# Fitting an antibody to an AbiEii/AbiGii family protein

Our target is an Amycolatopsis protein of the nucleotidyl transferase AbiEii/AbiGii toxin family, possibly just one domain: MGPTFDPEELAGRKVVALFDRAEARDFTDVYALTTRYPKDVLLARAADLDPGFTSAVFSEMLNTLKRFTDTELAV

We start from this antibody Fv: VH: EVQLVESGGGLVQPGGSLRLSCAASGFTFDLYTMHWVRQAPGKGLEWVARIFVKFSLIRYADSVKGRFTISADTSKNTAYLQMNSLRAEDTAVYYCARLEVPLSAPDTLDVYWGQGTLVTVSS VL: DIQMTQSPSSLSASVGDRVTITCRASQDISLDGENDLAWYQQKPGKAPKLLIYWADRLQSGVPSRFSGSGSGTDFTLTISSLQPEDFATYYCQQTFTPQPTFGQGTKVEIK

Folding the sequences together gives this model.
Amino acid sequence: MGPTFDPEELAGRKVVALFDRAEARDFTDVYALTTRYPKDVLLARAADLDPGFTSAVFSEMLNTLKRFTDTELAV
Amino acid sequence: EVQLVESGGGLVQPGGSLRLSCAASGFTFDLYTMHWVRQAPGKGLEWVARIFVKFSLIRYADSVKGRFTISADTSKNTAYLQMNSLRAEDTAVYYCARLEVPLSAPDTLDVYWGQGTLVTVSS
Amino acid sequence: DIQMTQSPSSLSASVGDRVTITCRASQDISLDGENDLAWYQQKPGKAPKLLIYWADRLQSGVPSRFSGSGSGTDFTLTISSLQPEDFATYYCQQTFTPQPTFGQGTKVEIK
Repeated sequence: MGPTFDPEELAGRKVVALFDRAEARDFTDVYALTTRYPKDVLLARAADLDPGFTSAVFSEMLNTLKRFTDTELAV
Repeated sequence: EVQLVESGGGLVQPGGSLRLSCAASGFTFDLYTMHWVRQAPGKGLEWVARIFVKFSLIRYADSVKGRFTISADTSKNTAYLQMNSLRAEDTAVYYCARLEVPLSAPDTLDVYWGQGTLVTVSS
Repeated sequence: DIQMTQSPSSLSASVGDRVTITCRASQDISLDGENDLAWYQQKPGKAPKLLIYWADRLQSGVPSRFSGSGSGTDFTLTISSLQPEDFATYYCQQTFTPQPTFGQGTKVEIK
């Protein structure tokens, strides 16, 4: 098992993965995080890792969650 | 059903240009990442480029950066690969693909490949 | 870029044999315990077919004789009892980065 991150830093890395590669898992991982953290916390952690992220881009990416079924989004 | 159909391959001299097309159907095109992957005769798979249209997330392999341009027209549900300054080593079958693996349970996500289109760069 | 190195480049085996193919990534390709590695099968003149995703998840419709294992940088595809239809070339692929890369391939031939 490799190194582990604290929960908020791990959340930030998942948001960065969404912005960088936008794979299906990245969207569903970040959706799950939004049920646990406020969006501004997620953006702050992601901005610490990569300062190019904005709230507008984040919201727009979350809008594409409509391509997933409710079952695919379930935690 | 999801379908991907490549076209535009052919014979071209070194230094020439070709534009490949990937016509997609059966899904919301601009909400998925589209990829080009090539395979030279008798060789392995080489990833070439990707585009997530809605957010303009574009990446290239180092071997084609500066010479190839990936783009898309969402009104036509079509991705493109503009290939300039072609070299003999660009000779390959070019596949377009949607490479989003399943999430875990049975779902609608899957990996799809086109049939491929042959590009031959020869003097 | 993450370089993916497969071993062996080719092998000869008989129907019924257990076949093992390895794939090494140049860096750790995991996030939150999930390994971003896929295995593909390709037959001549055909597009690749997904076998395994997330290192060890079997794709729907793929026979259970195929399995994947490994984590971090070292991964294995195993065919427990080789069948005639399994003679093909196999590729690993990392999807950890936005620039997904393939291994060079392993050709499995009939002995």

The site is largely helical. A charged stretch of the target runs from Asp20 to Arg25, while Phe27, Met61, Leu65 and Phe68 offer hydrophobic surface.

Antibody residues carry a VH or VL label, and unlabelled residues are the target's. Numbering is sequential along each chain. Every structure here is predicted, and every effect comes from comparing modelled interfaces, so nothing is measured.

## Trial 1

We begin with VH F55Y, VH V111I and VL T95G. VH Phe55 rests against Glu60, Met61 and Thr64, VL Thr95 hydrogen-bonds to Arg21 through its backbone, and VH Val111 makes no consistent contact.

Computed binding drops sharply, and the antibody can no longer be placed reliably. The starting sequence remains our working design.

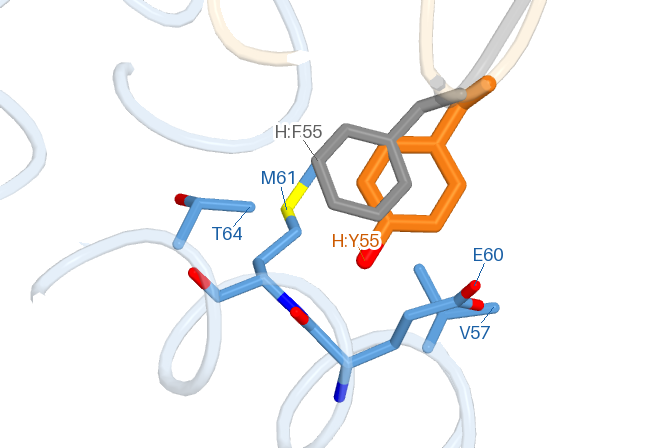
VH F55Y is overlaid on the earlier pose near Glu60, Met61 and Thr64, with the old side chain gray, the new one orange and the target's residues blue. Here and below, any dashes link polar atoms that lie close in one sampled model; some don't hold up in repeat predictions, and the text doesn't count them.

## Trial 2

Next come VH R50H, VH D107Y and VL D36N. VH Arg50 hydrogen-bonds to the Arg21 backbone, VH Asp107 sits against the like-charged Glu72, and VL Asp36 forms salt bridges with Arg21 and Arg25.

The set is predicted to be strongly deleterious, leaving no dependable pose. Losses around Arg21 may outweigh any relief of repulsion.

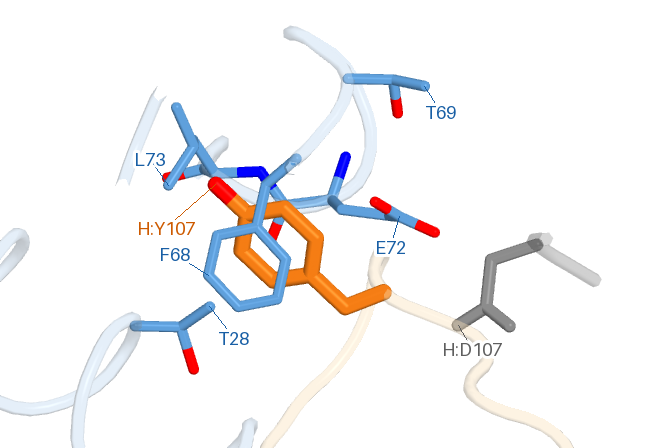
VH D107Y is overlaid near Phe68, Glu72 and Leu73.

## Trial 3

Now consider VH F52V, F55R and L109V. VH Phe52 lies against Ala22 and Phe27, VH Phe55 covers Met61 and its neighbours, and VH Leu109 grazes Ala24, Phe68 and Glu72.

Computed binding goes far down. The new contacts are uncertain, but removing two aromatic rings plausibly costs hydrophobic packing.

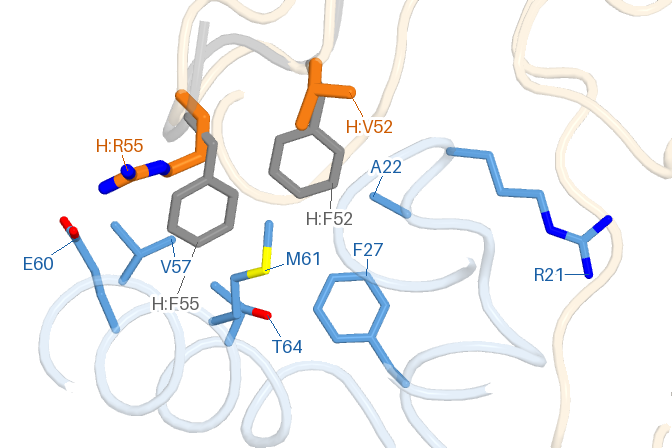
VH F55R and F52V are overlaid near Ala22, Phe27 and Met61.

## Trial 4

Here VH Y32F and L109N join VL D36N. VH Tyr32 leans on Arg67, VH Leu109 is peripheral, and VL Asp36 pairs with Arg21 and Arg25.

These mutations are predicted to be highly deleterious, with no settled pose. Asparagine keeps aspartate's shape without its charge, so lost salt bridges are one suspect.

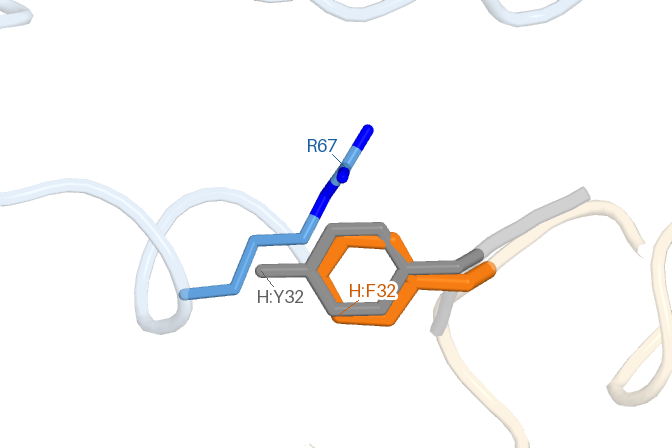
VH Y32F is overlaid beside Arg67.

## Trial 5

We try VH H35S, VH R59Y and VL D36W. VH His35 has no regular partner, VH Arg59 brushes Asp20, and VL Asp36 holds its two arginines.

Computed binding falls steeply, and the pose is unresolved. A bulky, neutral tryptophan probably suits that basic patch poorly.

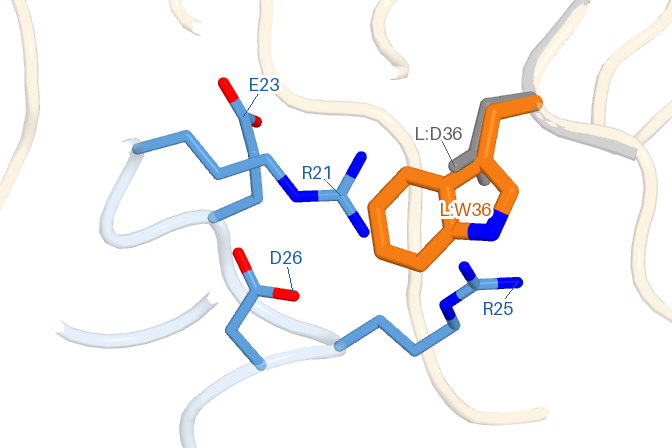
VL D36W is overlaid near Arg21 and Arg25.

## Trial 6

Take VH T108V, VH L109I and VL T95S. VH Thr108 hydrogen-bonds to Glu72 through both backbone and side chain, VH Leu109 skims the surface, and the VL Thr95 backbone bonds to Arg21.

Modest as they look, the mutations are predicted to be severely deleterious. No reliable pose emerges, though valine's lack of a hydroxyl for Glu72 could contribute.

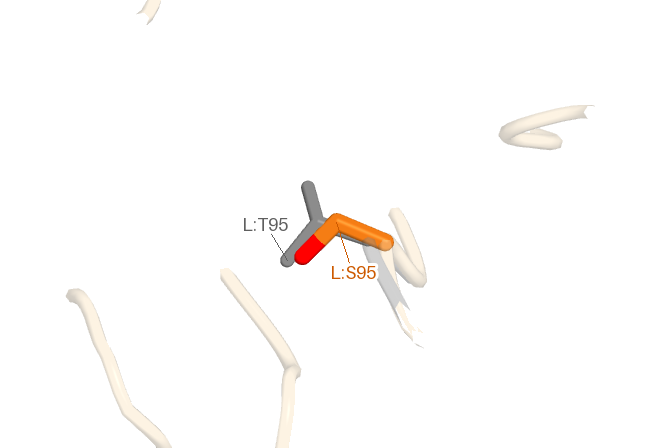
VL T95S is overlaid on the earlier pose, with no target residue near enough to draw.

## Trial 7

This trial combines VH F52L, L103Y and T108D. VH Phe52 meets Ala22 and Phe27, VH Leu103 nestles among Ala24, Arg25, Thr28, Phe68 and Glu72, and VH Thr108 bonds to Glu72.

Computed binding plunges, leaving the geometry uncertain. Tyrosine may crowd the leucine's niche, and aspartate may repel Glu72.

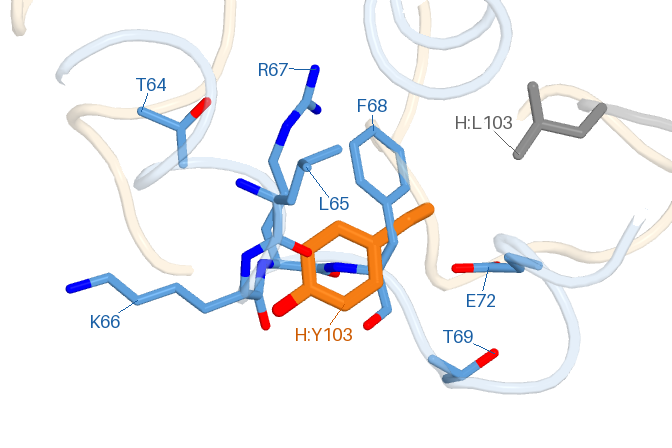
VH L103Y is overlaid near Leu65, Phe68 and Glu72.

## Trial 8

What about VH T33H, K54N and L109M? VH Thr33 lightly touches Arg21 and Ala22, VH Lys54 lies along Glu60 and Thr64, and VH Leu109 makes only glancing contact.

The combination is predicted to be very deleterious. Without a trustworthy pose, the contacts cannot tell us why.

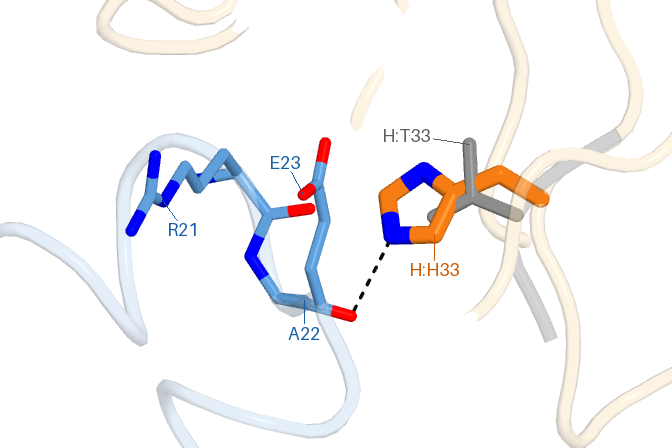
VH T33H appears with Arg21, Ala22 and Glu23.

## Trial 9

Three charged residues change in VH K54Y, E100W and D107R. VH Lys54 contacts Glu60 and Thr64, VH Glu100 bridges to Arg67 while sitting by Glu23 and Ala24, and VH Asp107 adjoins Glu72.

Computed binding goes down a long way, with no clear placement. Tryptophan's bulk or the missing salt bridge might be responsible.

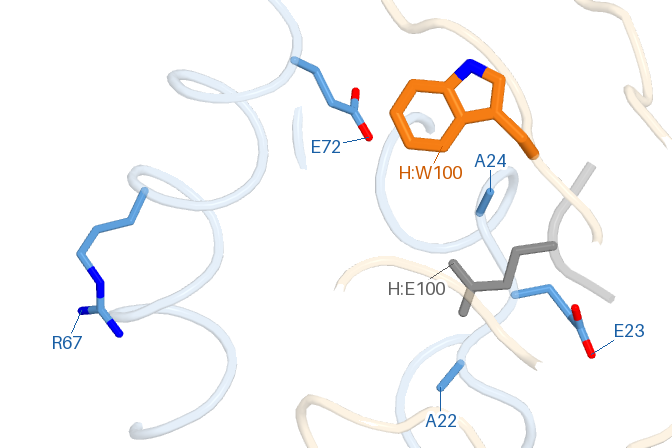
VH E100W appears with Glu23, Ala24 and Arg67.

## Trial 10

We turn to VH L31E, VH R50G and VL D32E. VH Leu31 contacts Thr64 and Arg67, VH Arg50 holds Arg21, and VL Asp32 touches Leu10 and pairs with Lys14.

This is predicted to be strongly deleterious, and the pose is indeterminate. Glycine cannot supply the arginine's side-chain contacts, which may be part of the cause.

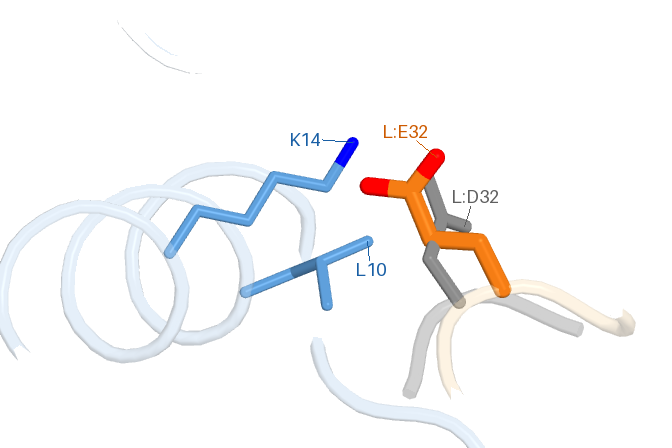
VL D32E is overlaid beside Leu10 and Lys14.

## Trial 11

Now take VH T33N, VH L99R and VL P98R. VH Thr33 grazes Arg21 and Ala22, VH Leu99 just reaches Glu23, and VL Pro98 rests on Asp20 and Arg21.

Computed binding goes up, and all three mutations enter the working design. VH Asn33 hydrogen-bonds to the Ala22 backbone, VH Arg99 forms a salt bridge with Glu23, and VL Arg98 bridges to Asp20 and Asp50.

The pose also shifts: VH Leu31 leaves Thr64 and Arg67 for Phe68, and VH Arg50 gains hydrogen bonds to the Phe19 and Asp20 backbones. Giving the target's acids positive partners likely helps, though we cannot credit any single mutation.

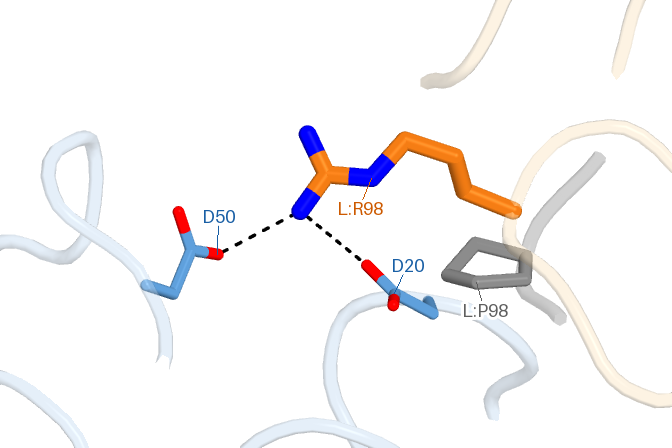
VL P98R appears with Asp20 and Asp50, the old binder overlaid on the new pose.

## Trial 12

On this background we try VH N33V, VH F55Y and VL E34D. VH Asn33 bonds to Ala22, VH Phe55 contacts Phe27, Met61 and Thr64, and VL Glu34 bridges Arg21 and Arg25.

Computed binding drops heavily. VH Val33 only brushes Ala22, VH Tyr55 hydrogen-bonds to Thor64 but leaves Phe27, and the shorter VL Asp34 keeps only Arg25. As the pose shifts, VH Pro106 and VH Asp107 lose Arg25. One new hydrogen bond apparently cannot repay these losses.

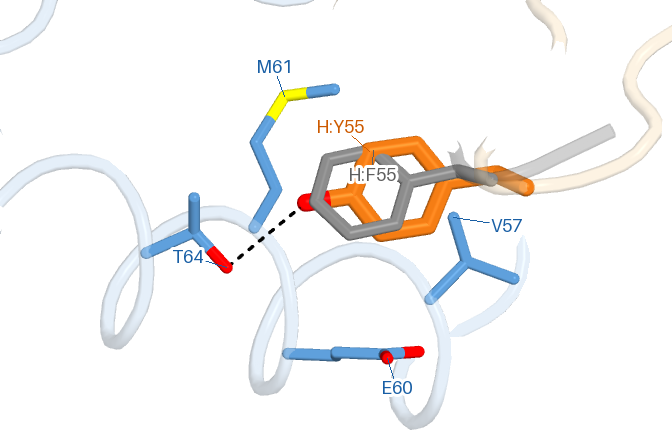
VH F55Y appears with Glu60, Met61 and Thr64, the old binder overlaid on the new pose.

## Trial 13

Next are VH R99V, VH P106Y and VL D32F. VH Arg99 pairs with Glu23, VH Pro106 fits against Ala24, Arg25 and Thr28, and VL Asp32 pairs with Lys14.

Together they are predicted to be highly deleterious, yielding no credible pose. Giving up salt bridges on both chains is a plausible reason.

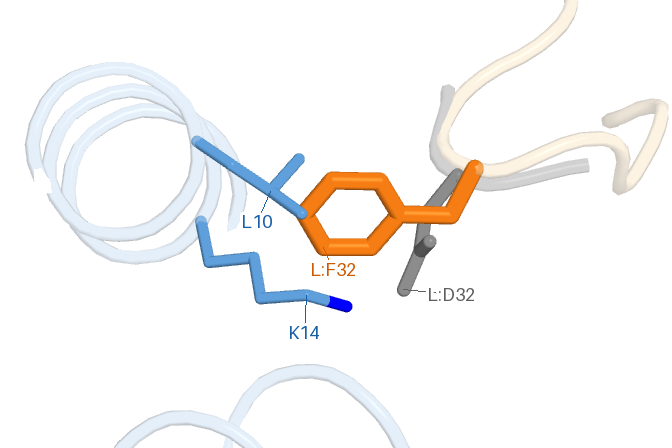
VL D32F is overlaid beside Leu10 and Lys14.

## Trial 14

Consider VH D30S, A105R and P106V. VH Asp30 touches Phe68, VH Ala105 has no stable contact, and VH Pro106 sits on Ala24, Arg25 and Thr28.

Computed binding goes far down. VH Arg105 reaches Leu73, but VH Ser30 and VH Val106 disengage, and VH Asp107 loses its salt bridge to Arg25, which VL Asp36 picks up. Proline's rigid ring may have been shaping CDR-H3.

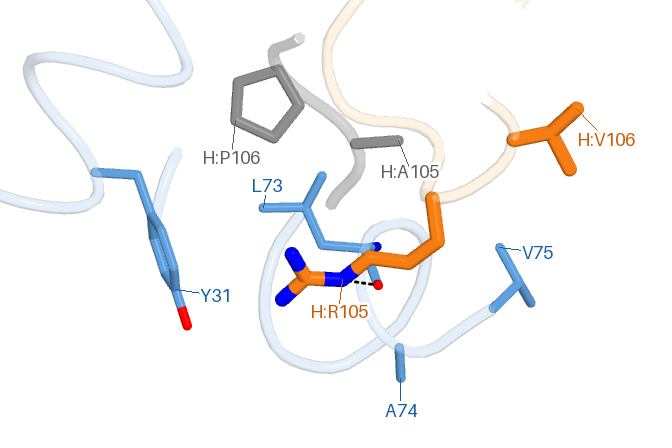
VH P106V and A105R appear with the target's Tyr31 and Leu73 to Val75, the old binder overlaid.

## Trial 15

Here we have VH K54L, R99K and P102D. In the working design, VH Lys54 lacks a steady partner, VH Arg99 pairs with Glu23, and VH Pro102 grazes Ala24.

The set is predicted to be beneficial, and we carry it forward. VH Lys99 keeps the salt bridge, VH Leu54 brushes Thr64, and VH Val101 gains contact with Glu23. Yet VH Asp102 lands near the like-charged Glu72, so the contacts explain the gain only partly.

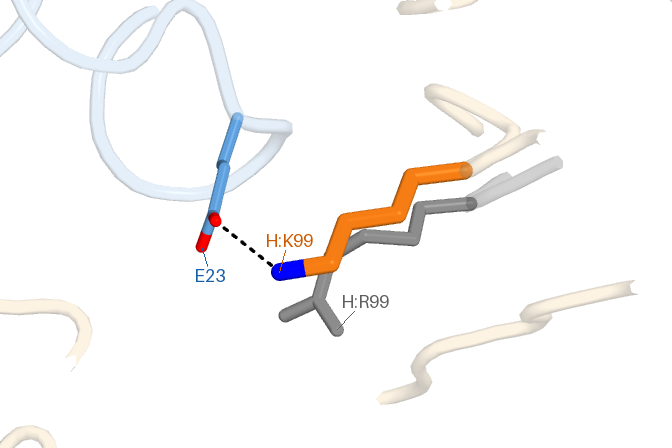
VH R99K appears beside Glu23.

## Trial 16

We now try VH F29G, N33E and S104G. VH Phe29 has no consistent target contact, VH Asn33 bonds to Ala22, and VH Ser104 rests on Glu72, hydrogen-bonding through its own backbone.

Computed binding goes down, so the working design stands. VH Glu33 and VH Gly104 keep only faint contacts, and VH Arg59 loses its salt bridge to Asp20. New packing on Phe27 and Ala24 seems too little compensation, and the glycines may loosen their loops.

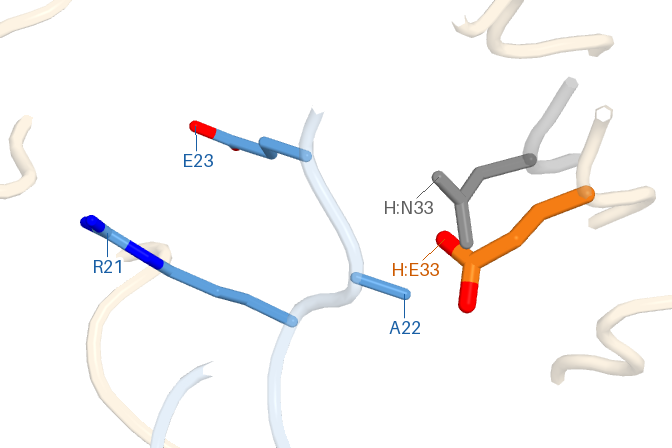
VH N33E appears with Arg21, Ala22 and Glu23.

## What this target wants

The best design comes from trial 15: VH: EVQLVESGGGLVQPGGSLRLSCAASGFTFDLYNMHWVRQAPGKGLEWVARIFVLFSLIRYADSVKGRFTISADTSKNTAYLQMNSLRAEDTAVYYCARKEVDLSAPDTLDVYWGQGTLVTVSS VL: DIQMTQSPSSLSASVGDRVTITCRASQDISLDGENDLAWYQQKPGKAPKLLIYWADRLQSGVPSRFSGSGSGTDFTLTISSLQPEDFATYYCQQTFTRQPTFGQGTKVEIK

It carries VH T33N, K54L, L99K and P102D, plus VL P98R. Its computed binding is far above the start's, and its interface is predicted with moderate confidence.

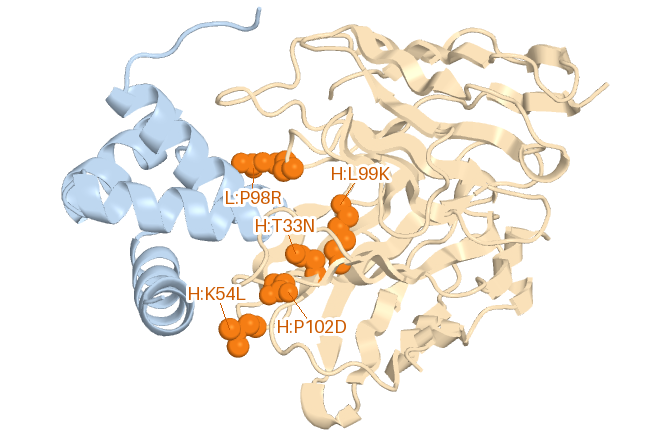
The final complex shows the target in pale blue, the binder in pale orange and the mutated side chains as orange spheres.

The predictions favor matched charges. Basic VH Arg59, VH Lys99 and VL Arg98 serve Asp20, Glu23 and Asp50, while acidic VL Asp32, VL Glu34, VL Asp36 and VH Asp107 serve Lys14, Arg21 and Arg25. They also favor hydrogen-bond donors, VH Asn33 and VH Arg50, facing the backbone between Phe19 and Ala22.

The hydrophobic surface is covered by aromatic VH Phe52 and VH Phe55 at Phe27 and Met61, and by aliphatic VH Leu103 at Phe27, Leu65 and Phe68. Compact VH Pro106 fits against Ala24 and Thr28.

Because mutations come in groups, each single-position lesson is an inference. Still, the predictions argue against neutralizing the paired charges, replacing either phenylalanine, or stripping hydrogen bonds to the target's backbone and Glu72. They favor keeping that core and adding polar partners where the target's acids and backbone lack them.